Reading an antibody interface, one mutant at a time

The starting design is an antibody Fv, a heavy and a light variable domain, set against loops of UDP-3-O-(3-hydroxymyristoyl)glucosamine N-acyltransferase from a candidate division WOR-3 bacterium. The target sequence may be just one domain of the enzyme. Every structure and binding outcome here is computed by a structure prediction model, and none is measured.

Target: MGQGTKIDCLVHIGHNVKIGKNCIIIAQVGIGGSCKIGNSVILAGQVGVKDHIEIGDNSIVYAKSALFKSIPPNAKYSGIPARPHYEVLRVYSKIWHNAKQ

Starting design: VH: EVQLQESGPSLVKPSQTLSLTCSVTGDVDLVARLSWIRKFPGNKLEYMGYIFDDGAKHYHPSLKSRISITRDTSKNQHYLQLSSVTTEDTATYYCANLRLGYWGEGTLVTVSA VL: DIVLTQSPATLSVTPGDSVSLSCRASQSIEYYLHWYQQKSHESPRLLIKYATYLHSGIPSRFSGSGSGTDFTLSINSVETEDFGMYFCQQSFDDTRTFGGGTKLEIK

This is the structural model for those sequences.
């Protein structure tokens, strides 16, 4: 676990996980085994991370998301399965628009 | 920084087992996944498989019946075995960490009677 | 299996020219595409990861674009040191396929 990384309560870190510097891992995050978390990563509350994946530096995974694939540096992901956050917001906007019809 | 170096015999006879070693030095903890790649004559690259630092491994389906990738954590060494070789297995073999861009220098293995 | 098709097979240019190399995937691989350079008698060198992210230490004249099935590696003002082979490689699934390569050569 790297220097400056902060881990909140009830975080599960699987076997053989490597976490870089200056990460913020918020409450009830679960990280699968053999994951590699880069530097300055934010995993928001209740995020699930599949085993054997890599999270690029400076990436953010928003609350209650499930990450099934490795993601690039400087990425913002959300959803189940997690996708680029802006795409997720566009899809949700369309869903709620259709629900009002 | 990480250094990778392949070693092993440069000549193997058909039907024998090709065996190579990849030695990892430097910041060895950075190398979570070690992959084997080979380059055929004609500049074609083939991904062969990988081993993760917890021992989990994956083999390309085309090689599954002939390939074994293993490691010795105490020596920071990884091993490739490819059985029942033919002249079509003649290639330059590399070990690499593809995500971080670290490659060994490669070793040419010739399969010839 | 995911097939990556690189074109052209050979590209002949004069130093100073700007060029684009194409990689097309047989199915969507989102942004899970990486570019490597290999000069004669050298190991491959990572240039671009995740379609657009320049790897540390790679000159800014290299850039990548695209997503889904169509990807481009661009070299702005080719230098003599840039001649060699260029390969794309996907990490969308575990077969981790390489493309057939594009040879960049001096005209």
């Amino acid at each position: 676990m790297g220097q400056g990384t902060k881990i909140d309560c009830l975080v599960h870190i699987g076997h053989n996980v490597k976490i870089g510097k200056n990460c913020i891992i918020i409450a009830q995050v679960g990280i699968g085994g053999s994951c590699k978390i880069g530097n300055s990563v934010i995993l928001a509350g209740q995020v699930g991370v599949k085993d054997h994946i890599e999270i690029g530096d400076n990436s953010i995974v928003y609350a209650k998301s499930a990450l099934f694939k490795s993601i690039p540096p400087n990425a913002k992901y959300s959803g189940i399965p997690a996708r680029p956050h802006y795409e997720v917001l566009r899809v949700y906007s369309k869903i709620w628009h259709n629900a009002k019809q | 920084e990480v250094q990778l170096q392949e070693s092993g015999p440069s000549l193997v006879k058909p039907s024998q087992t090709l065996s190579l070693t990849c030695s990892v030095t430097g910041d060895v903890d950075l190398v979570a996944r070690l992959s084997w790649i080979r380059k055929f004559p004609g500049n074609k690259l083939e991904y062969m498989g990988y081993i993760f630092d917890d021992g989990a491994k994956h083999y390309h389906p085309s090689l599954k019946s002939r390939i074994s990738i293993t490691r010795d954590t105490s020596k920071n060494q990884h091993y490739l075995q490819l059985s029942s070789v033919t002249t079509e297995d003649t290639a330059t073999y590399y070990c690499a960490n593809l995500r971080l861009g670290y490659w060994g220098e490669g070793t040419l293995v010739t399969v010839s009677a | 299996d995911i097939v990556l098709t690189q074109s052209p097979a050979t590209l002949s240019v004069t130093p100073g020219d700007s060029v684009s190399l194409s990689c097309r995937a047989s199915q969507s691989i989102e942004y899970y595409l990486h570019w490597y350079q290999q000069k004669s008698h050298e190991s491959p060198r990572l240039l671009i990861k995740y379609a657009t992210y320049l790897h540390s230490g790679i000159p800014s004249r290299f850039s990548g674009s695209g997503s889904g099935t169509d990807f481009t590696l661009s070299i702005n003002s080719v230098e003599t040191e840039d001649f060699g082979m260029y390969f794309c490689q996907q990490s969308f699934d575990d077969t981790r396929t390489f493309g057939g390569g594009t040879k960049l050569e001096i005209k």

Numbering runs sequentially along each chain and follows no antibody scheme. The heavy chain gathers F52, D54 and A56 around target H52, with D54 hydrogen bonding to both that histidine and target S34. Heavy D53 makes a hydrogen bond to target N16 and a salt bridge to target K18, while heavy R99 pairs with target E54.

The light chain contributes aromatic rings. Light F92 and Y32 lie against target K69, light Y50 and Y53 cover the stretch from target I71 to P73, and light Y31 rests on target P84.

What happens with light Y31→N + light F92→R?

Prediction: The mutant ranks far lower than the start, with no reliable placement on the target. Asparagine has little surface to offer target P84, and arginine puts a positive charge where phenylalanine lay against target K69. Lost packing and repulsion are both plausible causes.

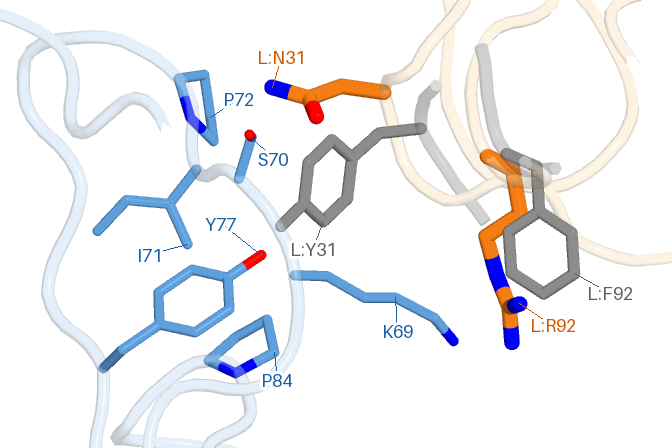
Light Y31→N and F92→R near target K69 and P84, with old side chains gray, new ones orange and target residues blue. Each close-up shows one of several predicted models, with close polar atoms joined by dashes; the text counts only contacts that most of the models share.

How does heavy F52→T + heavy R99→Y + light Y53→D fare?

Prediction: It comes out far behind, and its pose is uncertain. The changes remove a ring from target H52, the salt bridge to target E54, and a ring from target P72 and P73. With three sites disturbed, none can be singled out.

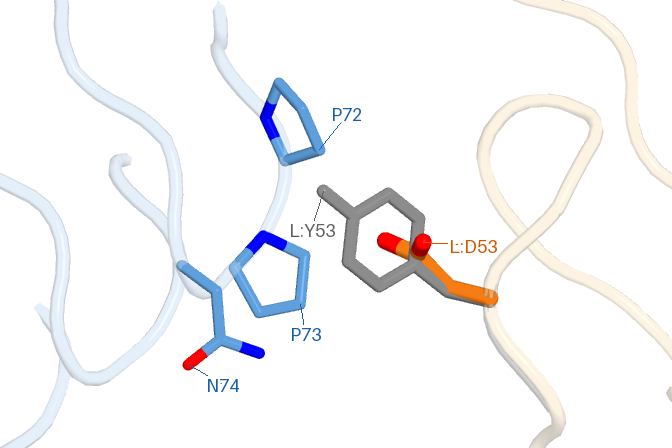
Light Y53→D near target P72, P73 and N74, with the mutant laid onto the earlier pose.

What about two asparagines, heavy R99→N + light Y32→N?

Prediction: This pair also ranks much lower, without a dependable pose. Heavy R99 loses the charge that paired with target E54. Light Y32 packed on target K69 and S70 and hydrogen bonded to the S70 backbone, a double job for which asparagine is probably too short.

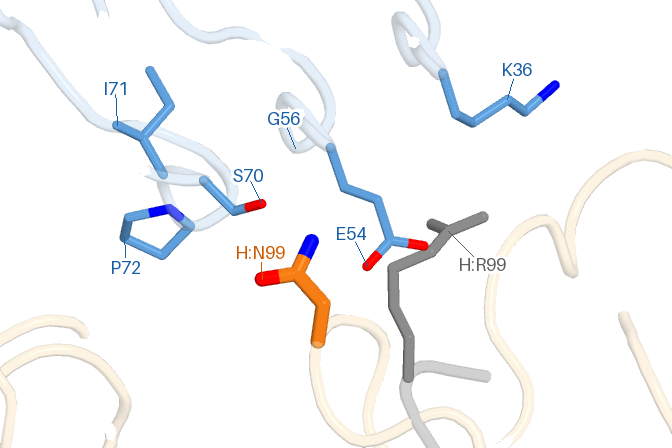
Heavy R99→N with target K36, E54 and S70 among the residues drawn.

Where does heavy F52→I + light Y53→K land?

Prediction: Far behind the start, with no trustworthy pose. Isoleucine remains hydrophobic but offers target H52 no flat face. Lysine replaces a tyrosine that covered target P72 and P73 and hydrogen bonded to the P73 backbone. Prolines often nestle against aromatic rings, so either loss could matter.

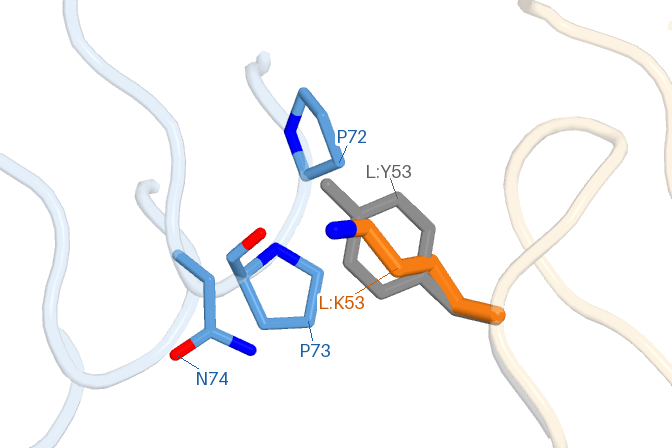
Light Y53→K beside target P72 and P73, with the mutant laid onto the earlier pose.

What follows from heavy A56→P + light Y32→N?

Prediction: The ranking falls a long way, and the model cannot settle on a pose. Proline constrains the backbone where heavy A56 touched target H52, and light Y32 again gives up its ring at target K69 and S70. Two poor results now share Y32→N, although neither isolates it.

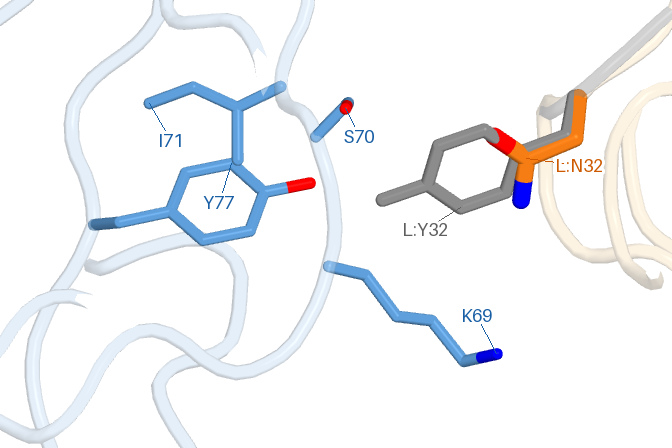
Light Y32→N near target K69 and S70, with the mutant laid onto the earlier pose.

And heavy R99→D + light Y31→L?

Prediction: This mutant ranks far lower and has no convincing placement. Aspartate reverses the charge facing target E54, which would be expected to turn attraction into repulsion. Leucine could in principle pack on target P84 as the tyrosine did, but its effect cannot be separated out.

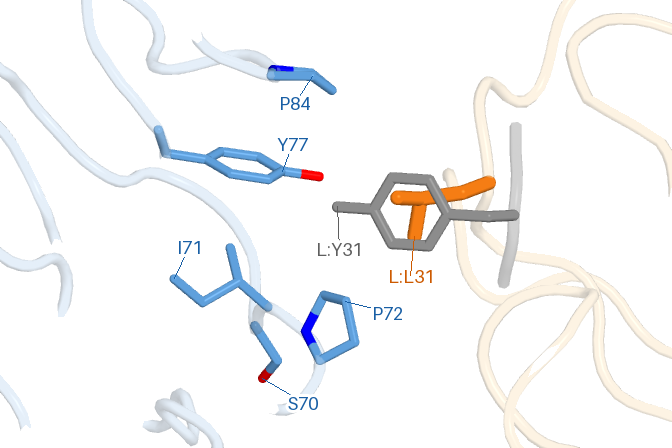
Light Y31→L with target Y77 and P84 nearby.

How does heavy D54→R + light K49→R + light Y50→F compare?

Prediction: It comes out far behind, its pose unresolved. The light changes are conservative: framework K49 only grazed target P73, and phenylalanine keeps the ring that lay on target I71 and P72. Suspicion falls more on heavy D54, whose hydrogen bonds to target S34 and H52 a long, positive arginine is unlikely to reproduce.

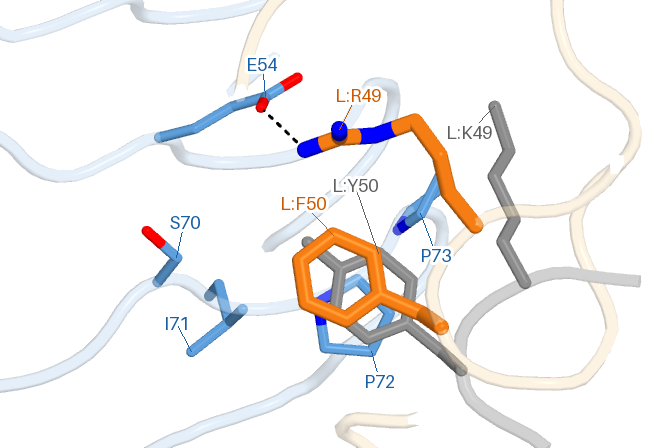
Light Y50→F and K49→R beside target I71, P72 and P73.

What does light Y53→R + light F92→G do?

Prediction: It ranks lower, again without a reliable pose. The rings on target P72, P73 and K69 are gone. Light F92 hydrogen bonded to K69 through its backbone, which glycine could still do, but glycine has no side chain for packing. The start remains the running best.

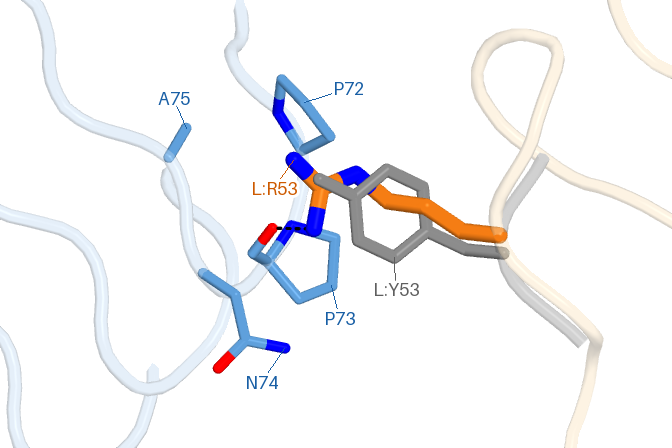
Light Y53→R near target P72 through A75.

What about heavy R99→S + light Y31→Q?

Prediction: The mutant comes out ahead and becomes the running best. Serine trades the salt bridge to target E54 for a hydrogen bond, so a positive charge is not essential there. Glutamine leaves target P84 and hydrogen bonds to target Y77, perhaps using a reach that asparagine lacks and a polar tip that leucine lacks.

Heavy D53 also shifts, gaining a hydrogen bond to target S34 and now packing on target N16 without bonding to it. Light Y53 loses its bond to the target P73 backbone. Both changes carry forward and share the credit.

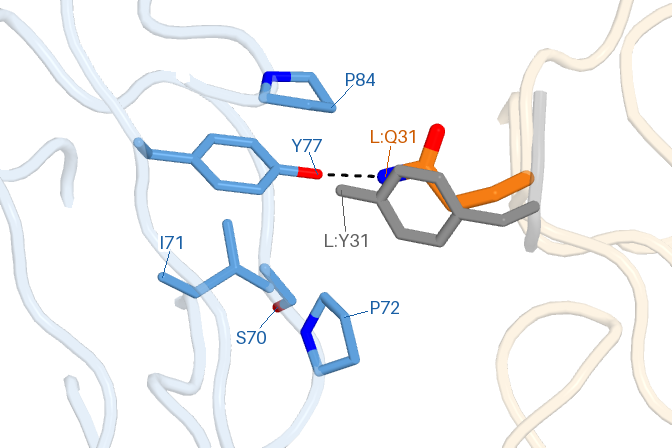
Light Y31→Q with target Y77 and P84 among the residues drawn.

On that background, how does heavy L100→Q + light E30→L + light Y50→M do?

Prediction: It ranks far below the running best, with no dependable pose. Heavy L100 only brushed target K36. Light E30, however, had a salt bridge to target R83 that leucine cannot make, and methionine removes the ring from target I71 and P72. The light changes seem the likelier causes.

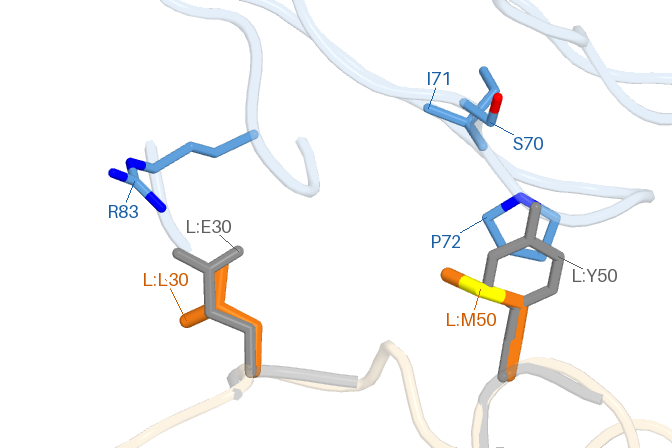
Light Y50→M and E30→L near target I71, P72 and R83, with the mutant laid onto the earlier pose.

What comes of light Y32→H + light Y53→S?

Prediction: The pair falls behind the running best. Histidine only skims target K69 and S70, losing the tyrosine's hydrogen bond to the S70 backbone, and serine hardly reaches target P73. The bond from light Q31 to target Y77 disappears too. The smaller side chains appear to loosen this whole side of the interface.

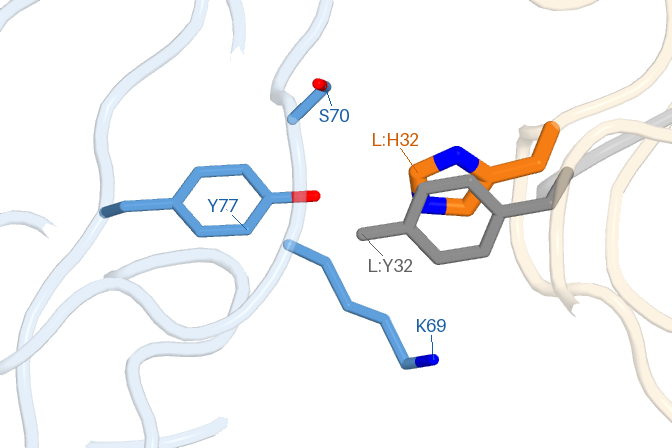
Light Y32→H near target K69, S70 and Y77.

Where does heavy D53→L + light F92→Q rank?

Prediction: Much lower, and the placement becomes uncertain. Leucine can keep neither the aspartate's salt bridge to target K18 nor its hydrogen bond to target S34. Glutamine takes the ring away from target K69, so both chains probably lose support.

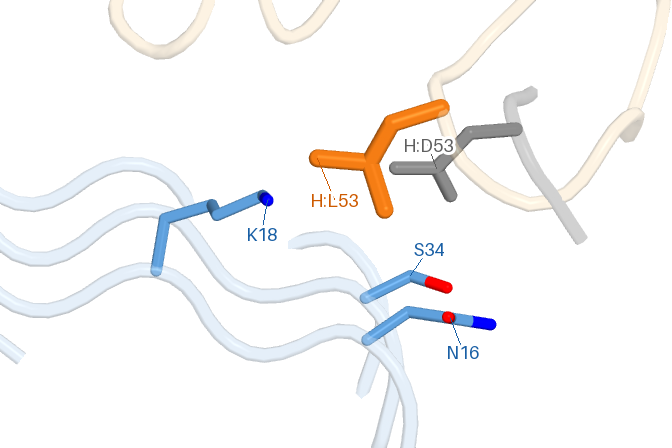
Heavy D53→L among target N16, K18 and S34.

What happens with heavy A32→H + heavy H58→G + light F92→Y?

Prediction: This mutant ranks higher, and all three changes enter the running best. Heavy A32 had no lasting contact, whereas histidine packs on target E54 and hydrogen bonds to it. Light Y92 preserves the packing and backbone bond at target K69, and heavy position 58 has no steady contact before or after. The added bond to E54 is the most visible explanation, though it is not tested alone.

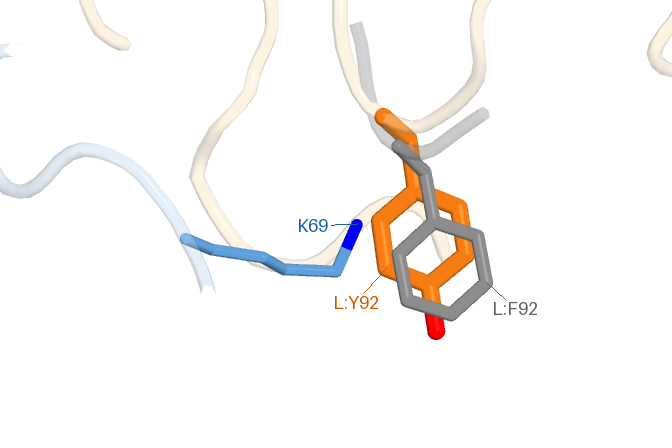
Light F92→Y beside target K69.

And heavy L100→G + light R96→Y?

Prediction: It comes out ahead and takes over as the running best. Neither new residue holds a steady contact with the target, and the faint touch of heavy L100 on target K36 is gone. Elsewhere, heavy H32 now packs on target K36 and heavy D29 on target K18. The loops may have settled differently, but direct contacts do not explain the gain.

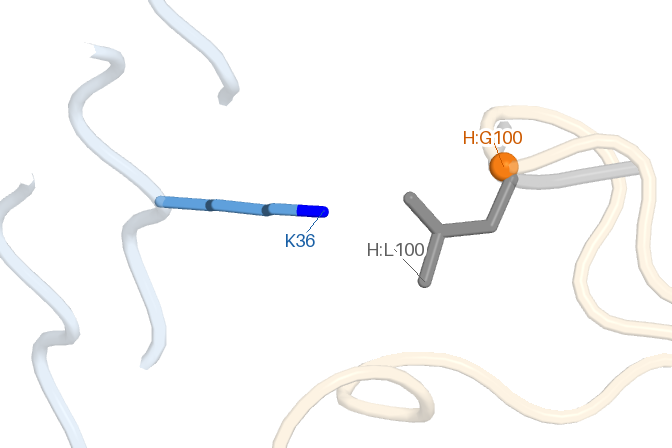
Heavy L100→G near target K36.

How does heavy F52→W + heavy A56→P fare?

Prediction: It ranks lower, so the running best stays. Tryptophan still packs on target H52, but proline scarcely touches the histidine that alanine packed against. A bulkier ring or a stiffer loop may spoil the fit.

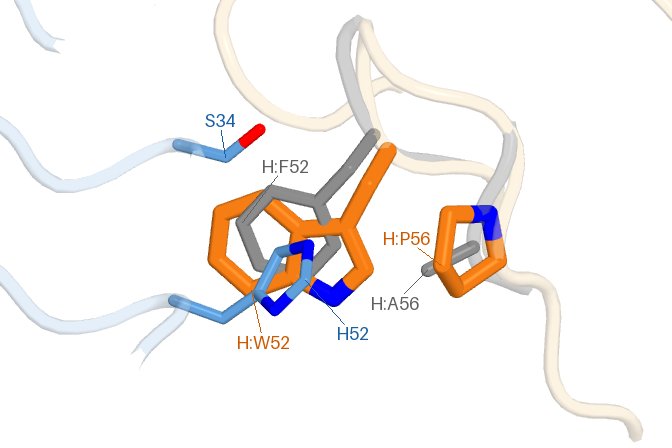
Heavy F52→W and A56→P near target S34 and H52.

The best design overall carries heavy A32→H + H58→G + R99→S + L100→G and light Y31→Q + F92→Y + R96→Y. It ranks far higher than the start in the prediction, with a confidently modelled interface.

Final design: VH: EVQLQESGPSLVKPSQTLSLTCSVTGDVDLVHRLSWIRKFPGNKLEYMGYIFDDGAKGYHPSLKSRISITRDTSKNQHYLQLSSVTTEDTATYYCANLSGGYWGEGTLVTVSA VL: DIVLTQSPATLSVTPGDSVSLSCRASQSIEQYLHWYQQKSHESPRLLIKYATYLHSGIPSRFSGSGSGTDFTLSINSVETEDFGMYFCQQSYDDTYTFGGGTKLEIK

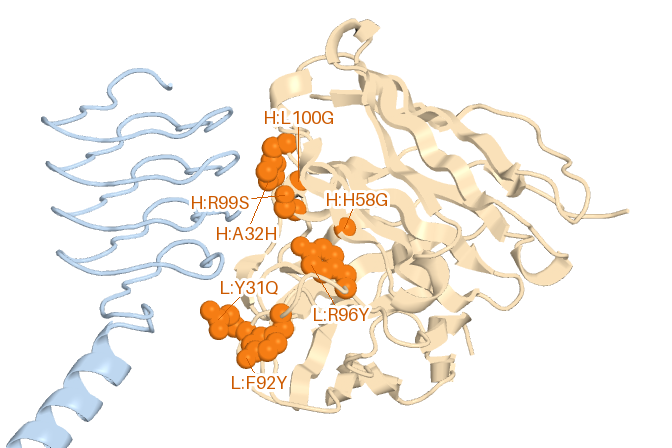
The whole final complex, with the target pale blue, the binder pale orange and side chains that differ from the start as orange spheres.

What does this target want from a binder? Every mutant combines changes, so these preferences are inferences. On the heavy chain, the predictions favor aspartates at 53 and 54 for target K18, S34 and H52, with F52 and a small A56 against that histidine. They favor hydrogen bonding to target E54 from H32 and S99, with glycine at 100.

On the light chain, they favor tyrosines at 32, 50 and 53 along target K69 to P73, and an aromatic ring at 92 against K69. Light E30 supplies a negative charge for target R83, and light Q31 a polar tip for target Y77. The predictions argue against giving up those rings or acidic side chains, placing aspartate at heavy 99 opposite target E54, or putting proline at heavy 56.